# A minibinder on the helical surface of a Sco4008 domain protein

The binder covers a mostly helical surface, where nonpolar side chains lie between charged ones, and reaches the target's N-terminal loop. The target is an HTH-type transcriptional repressor Sco4008 C-terminal domain-containing protein from Actinomycetes.

Target sequence: MDAVEFDADDLPGWAVRMYDENLRHPELVRLVAWLRLERRPTGRLADPSGDEPKLAAIAAAQAAGRLRQGDPSDLLTLVIAMACAWSPTSSVYVATADEPAADHERRRALLRECVARAVAP

The starting design, a two-helix minibinder of 66 residues: SSENEKFFAKAYKELSALKAEAIELRKEILYGGSGDIEKLKEELDDTYDEIEDISKEVFRRLYLPN

This is the structural model for those sequences.
């Protein structure tokens, strides 16, 4: 499966694709998270130059009335957090690829709905 | 994409090796009786910087692709 493409006009779909990437690469997700905690990171963790177009796209959608008002970085952070709710970094429940398809579909549907409500204008 | 899957496989191997290297450097700094401590600390910083660079790209490809 190809990389998740960012689309500010389909944040629910984007979140579901992140859920799927977490199922596809759980050991890598776990390793990266562990290594980041070793450095005690603060503030922005991603390279700002790579994220600027995504933040600008969110801001443009907000200006057009298609997304709720708020700091674009905050919205992005919350969408990623919801998408990772069942990732290897979860404190509650880590989903794995060998679970029944119905369980994954249930989680995808709830994730999609929650993200849509969270970012709606 | 097959390019991202190749990157992820390589990144996992590289990060695993860098983790092992960082652990060994920390042991040498804390428990080693010889060697240049400042050189070891510089090497450890370089190792962590490389880990951070690879980890940022993994994060971007997993969650924030183009």
């Amino acid at each position: 499966m190809d990389a998740v493409e960012f689309d500010a006009d389909d944040l629910p779909g984007w979140a579901v694709r992140m859920y799927d990437e977490n199922l596809r690469h759980p050991e890598l997700v776990r390793l990266v998270a562990w290594l980041r905690l070793e450095r005690r990171p603060t503030g922005r963790l991603a390279d700002p130059s790579g994220d600027e177009p995504k933040l600008a796209a969110i801001a443009a959608a907000q200006a057009a009335g298609r997304l709720r008002q708020g700091d674009p970085s905050d919205l992005l952070t919350l969408v990623i957090a919801m998408a990772c709710a069942w990732s290897p970094t979860s404190s509650v429940y880590v989903a794995t690829a060998d679970e029944p398809a119905a369980d994954h579909e249930r989680r995808r549907a709830l994730l999609r709905e929650c993200v849509a409500r969270a970012v709606a204008p | 994409s097959s390019e991202n899957e190749k990157f992820f496989a390589k990144a996992y191997k590289e990060l695993s090796a860098l983790k092992a290297e960082a652990i060994e450097l920390r042991k040498e700094i804390l428990y080693g009786g010889s060697g240049d401590i400042e050189k070891l600390k510089e090497e450890l910083d370089d190792t962590y910087d490389e880990i951070e660079d690879i980890s940022k790209e993994v994060f971007r490809r997993l969650y924030l692709p183009n």

All structures and binding outcomes here are predicted, not measured. Target residues are marked as such, singly or in groups; the rest are the binder's. Each candidate is built on and compared with the incumbent, the best design so far.

## The binder's ends and helix faces

Is S1K/Y63V/N66K predicted to improve on the starting design? No, it is a step backward. S1 hydrogen-bonds with target D2, while Y63, ending helix 2, touches target M18 and C84 and hydrogen-bonds with target W14 and N22. Valine probably cannot span that site, though the candidate has no reliable placement to confirm this. N66 has little contact to lose.

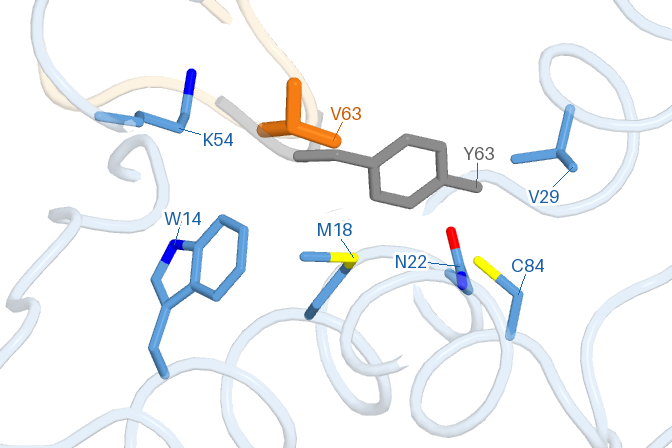
Y63V beside target W14, M18, N22 and C84, with the old side chain gray, the new one orange and target residues blue. Throughout, dashed lines are the polar contacts of just the one model drawn; the text goes by what most predictions agree on, which may be fewer bonds.

True or false: V58M/F59L/Y63L costs the binder predicted binding. False; it stays about level, and the incumbent remains. The binder sits differently: M58 keeps target L28 but loses target V32, L59 meets target A3 and L28, and L63 trades the tyrosine's contacts for target A3. The new packing may offset the losses.

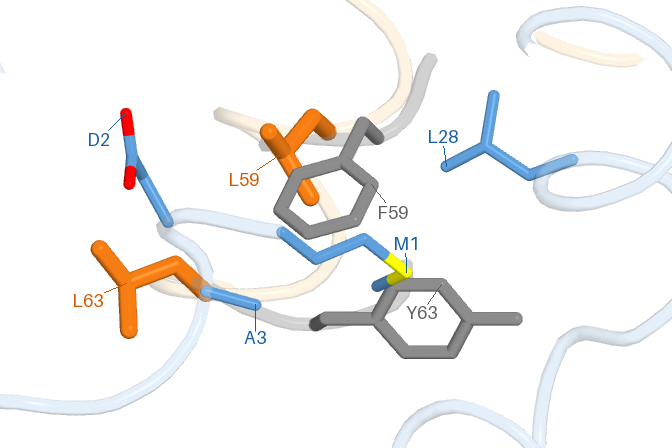
Y63L and F59L near target A3 and L28, with the old binder laid onto the new pose.

R26I/I37E/K39E: keep or toss? Toss; predicted binding worsens sharply, with no dependable pose. Isoleucine cannot make R26's salt bridge to target E38. Positions 37 and 39 have no steady contact beforehand, but their added negative charge may contribute.

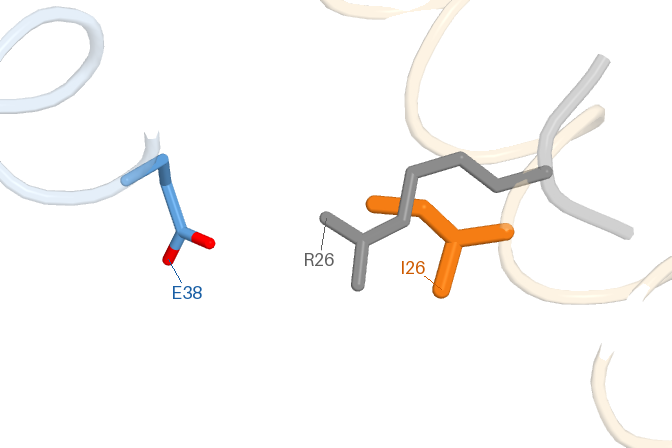
R26I beside target E38.

What is N4L/S55D/R61P likely to do to binding? Diminish it greatly, by prediction, leaving the placement uncertain. N4 and R61 make no lasting contact, and S55 only grazes target V32 and L35. Aspartate may suit those nonpolar neighbors poorly, and proline may distort helix 2.

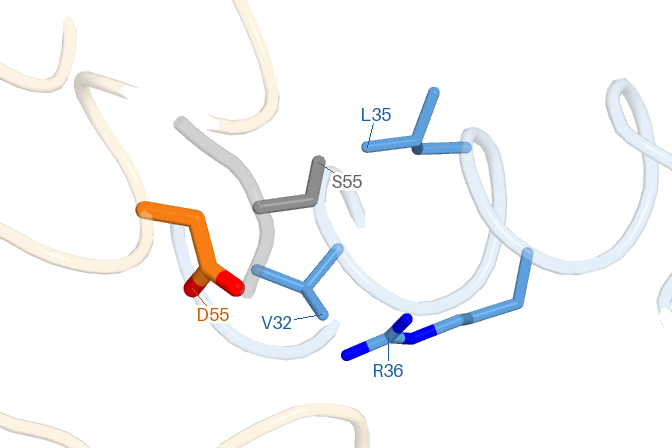
S55D near target V32, L35 and R36.

After S1D/V58L, is the binder expected to bind more or less avidly? Less avidly, and without a settled pose. Aspartate could repel target D2, the partner of S1, while leucine may fit less neatly than valine against target L28 and V32.

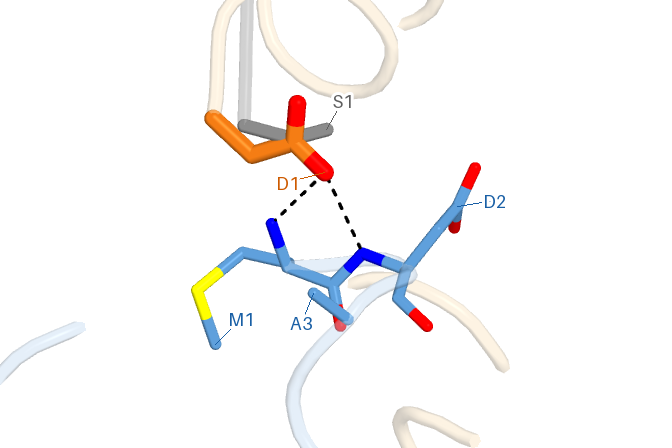
S1D beside target M1, D2 and A3.

## The nonpolar face and the tail

Does Y48R/R61Y/L62N improve on the incumbent's predicted binding? No, it falls far behind and cannot be placed reliably. Y48 lies against target E38 and R39, and L62 against target H25; R61 has no steady partner. Arginine may repel target R39, and asparagine gives up nonpolar surface.

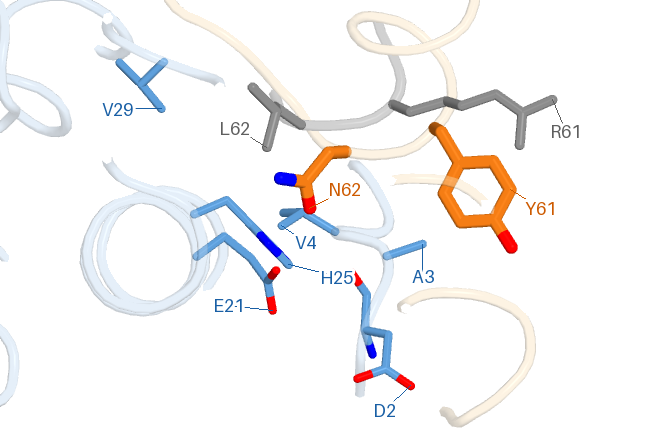
L62N and R61Y near target D2, E21, H25 and V29.

True or false: F8Y/L15F/L64R weakens modelled binding. True, binding is lost. In the incumbent, F8 touches target H25 and L28, L15 touches target L31 and L35, and the tail's L64 touches target W14 and K54. Crowding along helix 1 or repulsion from target K54 is plausible, but no clear pose emerges.

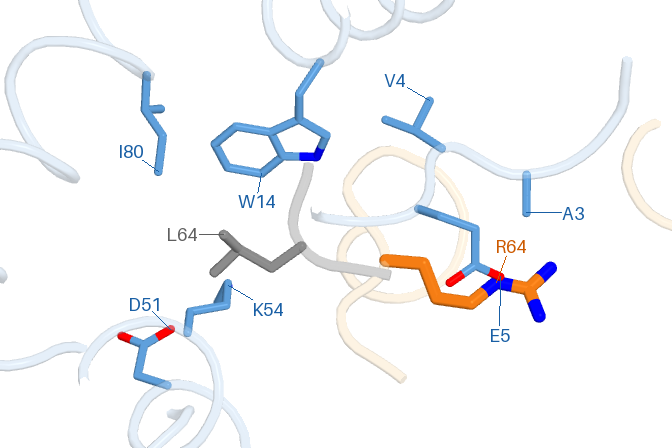
L64R near target W14, D51 and K54.

Is V58R/F59Y one to keep or toss? Toss; computed binding is much worse, and the arrangement is unresolved. F59 only brushes target R36, whereas V58 rests on target L28 and V32, where a charge is probably costly to bury.

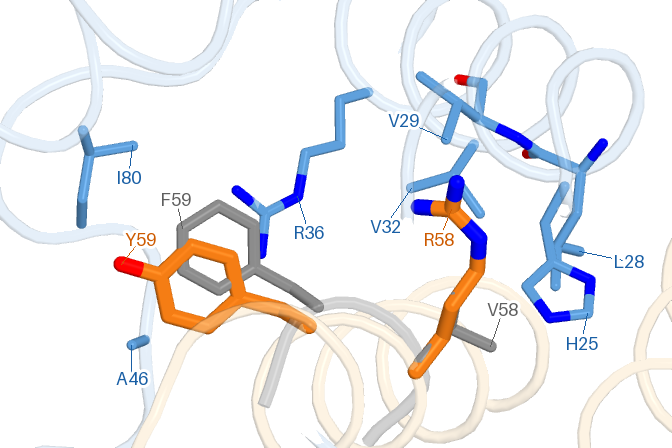
V58R and F59Y near target L28, V32 and R36, with the candidate laid onto the earlier pose.

What should D45E/Y48W/L64M do to binding? Enhance it, the prediction says, and this candidate becomes the incumbent. The longer E45 reaches a salt bridge with target R39. W48 adds target L35 to its packing but drops a backbone hydrogen bond to target R39. Flexible M64 keeps target W14 and K54 and adds target D51 and L76, while P65 leaves target V4. No swap earns sole credit.

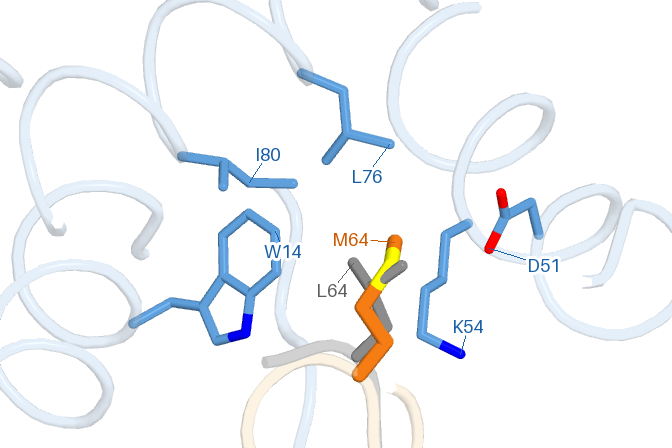
L64M among target W14, D51, K54 and L76.

## The charged edge and helix 1

With Y12H/E45D/W48Y, is predicted binding stronger or weaker? Weaker. Y12 lies across target E27, L28 and L31, which the smaller histidine scarcely reaches. D45 loses the salt bridge, and Y48 retains only target R39, so the interface thins on both helices.

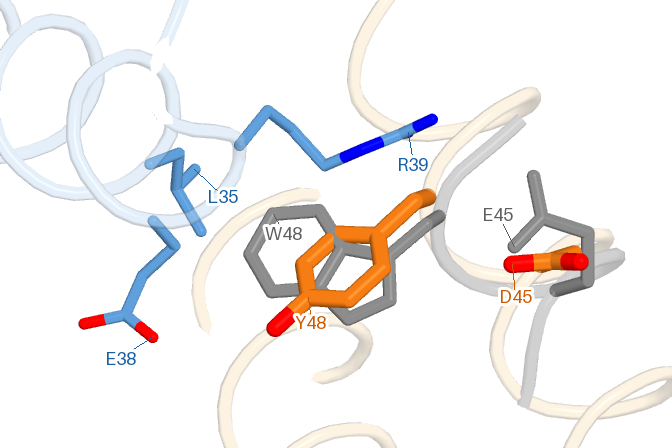
W48Y and E45D beside target L35, E38 and R39.

Is S2K/R26K/W48Y a predicted improvement? No, a step backward. Position 2 still has no steady contact, and K26 preserves the bridge to target E38. Y48 loses target L35 but hydrogen-bonds with target E38 and R39, and E52 gains a bridge to target R39. These mixed changes do not clearly explain the decline.

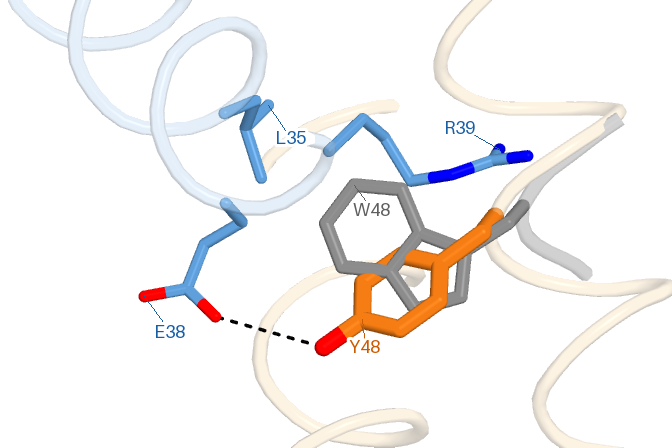
W48Y beside target L35, E38 and R39.

True or false: Y12V/W48Y sacrifices predicted binding. True, and heavily. V12 keeps target L28 but loses target E27 and L31, while Y48 gives up target L35 and E38. New links to target R39, a backbone hydrogen bond from Y48 and a salt bridge from E52, apparently do not compensate here.

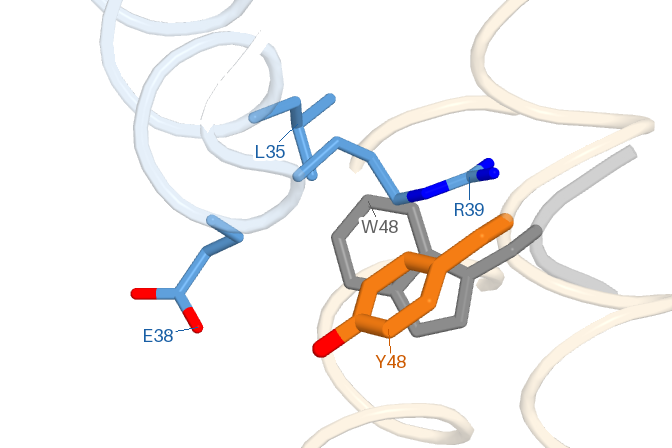
W48Y with target L35, E38 and R39.

E5K/W48N/P65M: keep or toss? Toss; modelled binding worsens. K5 loses the hydrogen bond to target H25, and the small N48 holds only target R39. E52 replaces E45 in bridging to that arginine. M65 finds target W14 and I80 as M64 loses target D51, so the tail's gain seems too little.

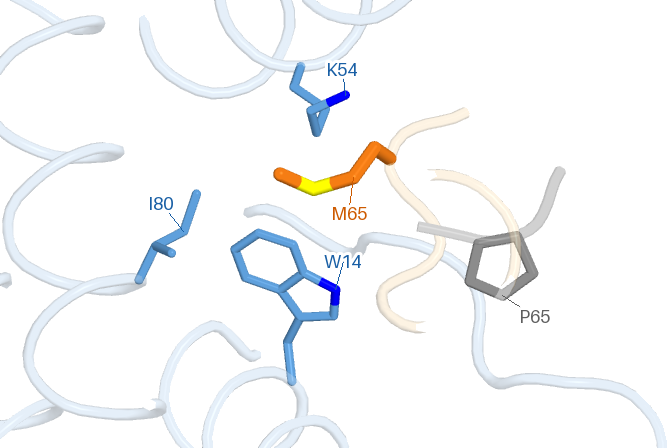
P65M near target W14, K54 and I80, with the old binder laid onto the new pose.

## Around target H25 and L28

What is the likely effect of V58W/F59Y/Y63F? A large drop in predicted binding, with no trustworthy pose. Tryptophan may crowd valine's site at target L28 and V32. F59, against target A46 in this incumbent, gains a hydroxyl, while Y63 loses one that may supply its hydrogen bond to target N22.

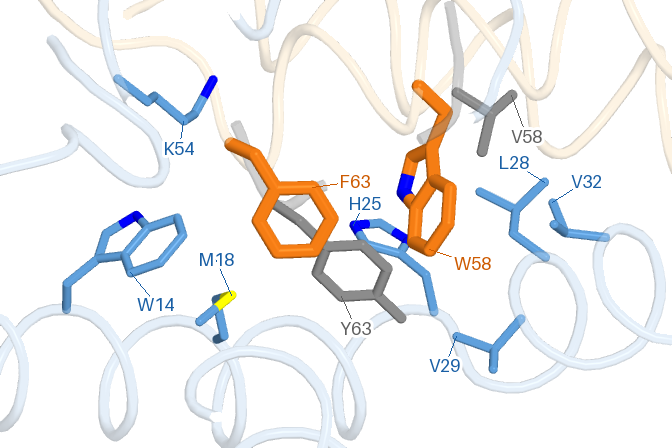
Y63F and V58W near target W14, M18, L28 and V32.

After E5N/F8D/L62K, does the modelled binder hold more or less avidly? Less, it seems. N5 hydrogen-bonds with target R24 and H25, and K62 leaves target H25 for target V29 and a salt bridge with target E21. However, D8 replaces an aromatic ring with a negative charge near target E21, and Y63 loses its backbone hydrogen bond to target W14. Those costs may outweigh the polar gains.

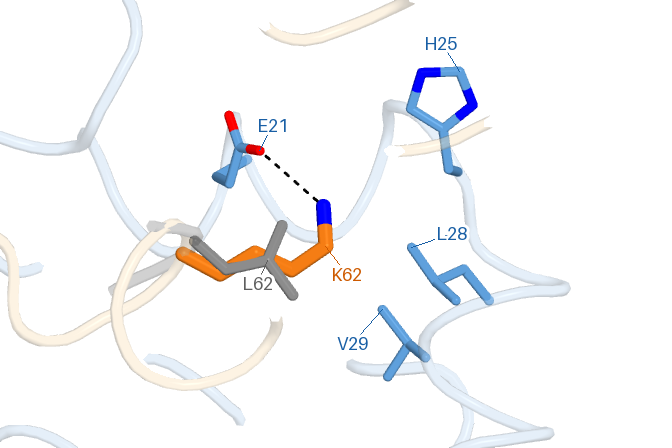
L62K among target E21, H25, L28 and V29.

Would E45D/V58E/L62F be expected to beat the incumbent? No, it is far worse, and its placement is doubtful. The swaps shorten the side chain bridging to target R39, put a charge at the nonpolar site by target L28 and V32, and add bulk beside target H25. Any could contribute.

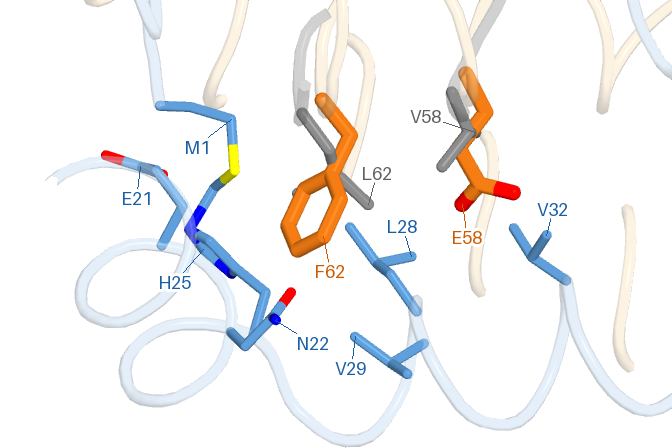
L62F and V58E near target H25, L28, V29 and V32.

True or false: F8K/Y12V/M64F reduces computed binding. True, by a wide margin. K8 keeps the ring's partners and bridges to target E21, but V12 retains only target L28. F64 gains target F6 while losing target D51, L76 and the backbone hydrogen bond to target K54. Reduced packing is a possible cause.

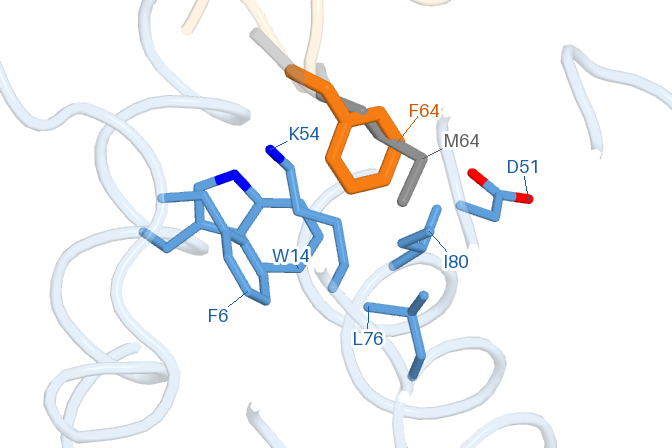
M64F near target F6, W14, K54 and L76.

## Helix 2 along target H25 to R39

Keep or toss I51M/L62M? Keep; predicted binding improves, making this the incumbent. M51 adds target W34 to its contact with target L35, and M62 spreads from target H25 to target E21, L28 and V29. Flexible methionines may follow this surface better, although L15 and K19 lose target L35 and V58 loses target V32.

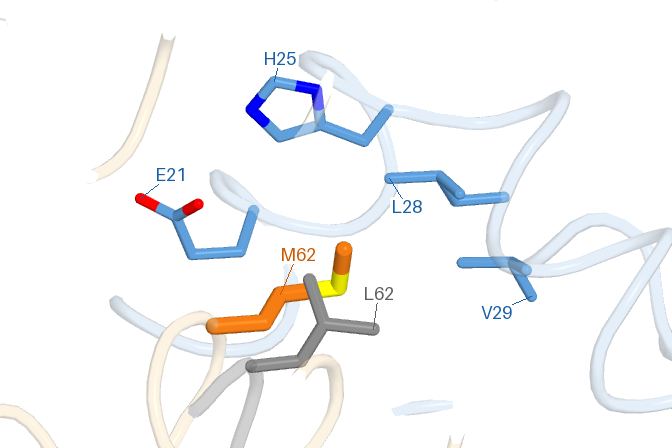
L62M among target E21, H25, L28 and V29.

What is Y12V/W48Y/D53P likely to do to binding? Enhance it greatly, by prediction, so all three swaps are kept. V12 loses target L31 but holds target E27 and L28. Y48 covers target W34, L35, E38 and R39, trading a backbone hydrogen bond to target R39 for a hydrogen bond to target E38. E52 bridges to target R39, and V58 regains target V32.

Position 53 has no steady contact before or after, though proline may reshape helix 2. Since Y12V/W48Y fares badly on the earlier incumbent, the reversal presumably depends on D53P, I51M/L62M or both.

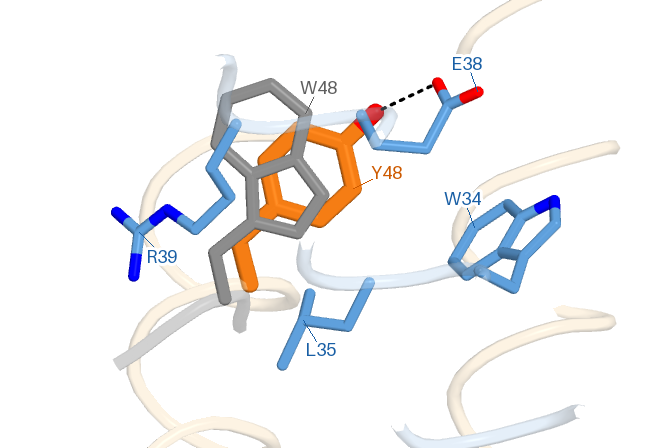
W48Y among target W34, L35, E38 and R39.

## The whole interface

The best design overall carries Y12V/D45E/I51M/D53P/L62M/L64M, with position 48 back to tyrosine: SSENEKFFAKAVKELSALKAEAIELRKEILYGGSGDIEKLKEELEDTYDEMEPISKEVFRRMYMPN

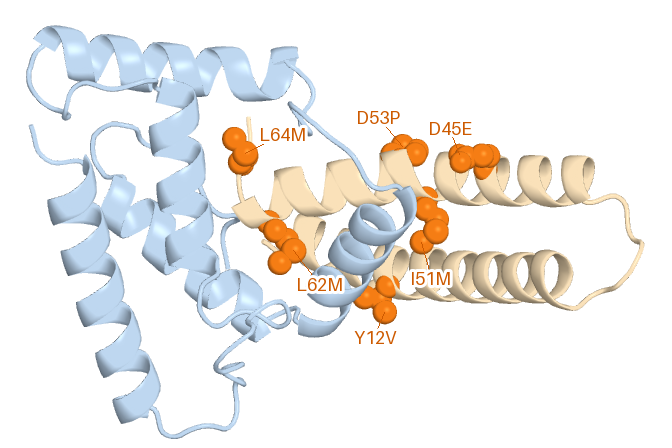
The final complex, with the target pale blue, the binder pale orange and side chains differing from the start as orange spheres.

The predictions favor a nonpolar center: F8, V12, L15 and a compact V58 over target L28, L31 and V32, flanked by methionines at 51 and 62. Y63 supplies packing and hydrogen bonds around target W14, M18 and N22, and M64 rests on target K54. At the charged edge, they favor R26 opposite target E38, the acidic E45, D49 and E52 around target R39, and an aromatic ring at 48 that also reaches target L35.

Candidates with charge or great bulk at 58, charge at 8, or a nonaromatic residue at 48 are all predicted to bind worse, though these swaps are never tested alone. The choices at 12 and 48 depend on context, so the predictions support pairing V12 with Y48 only alongside M51, P53 and M62.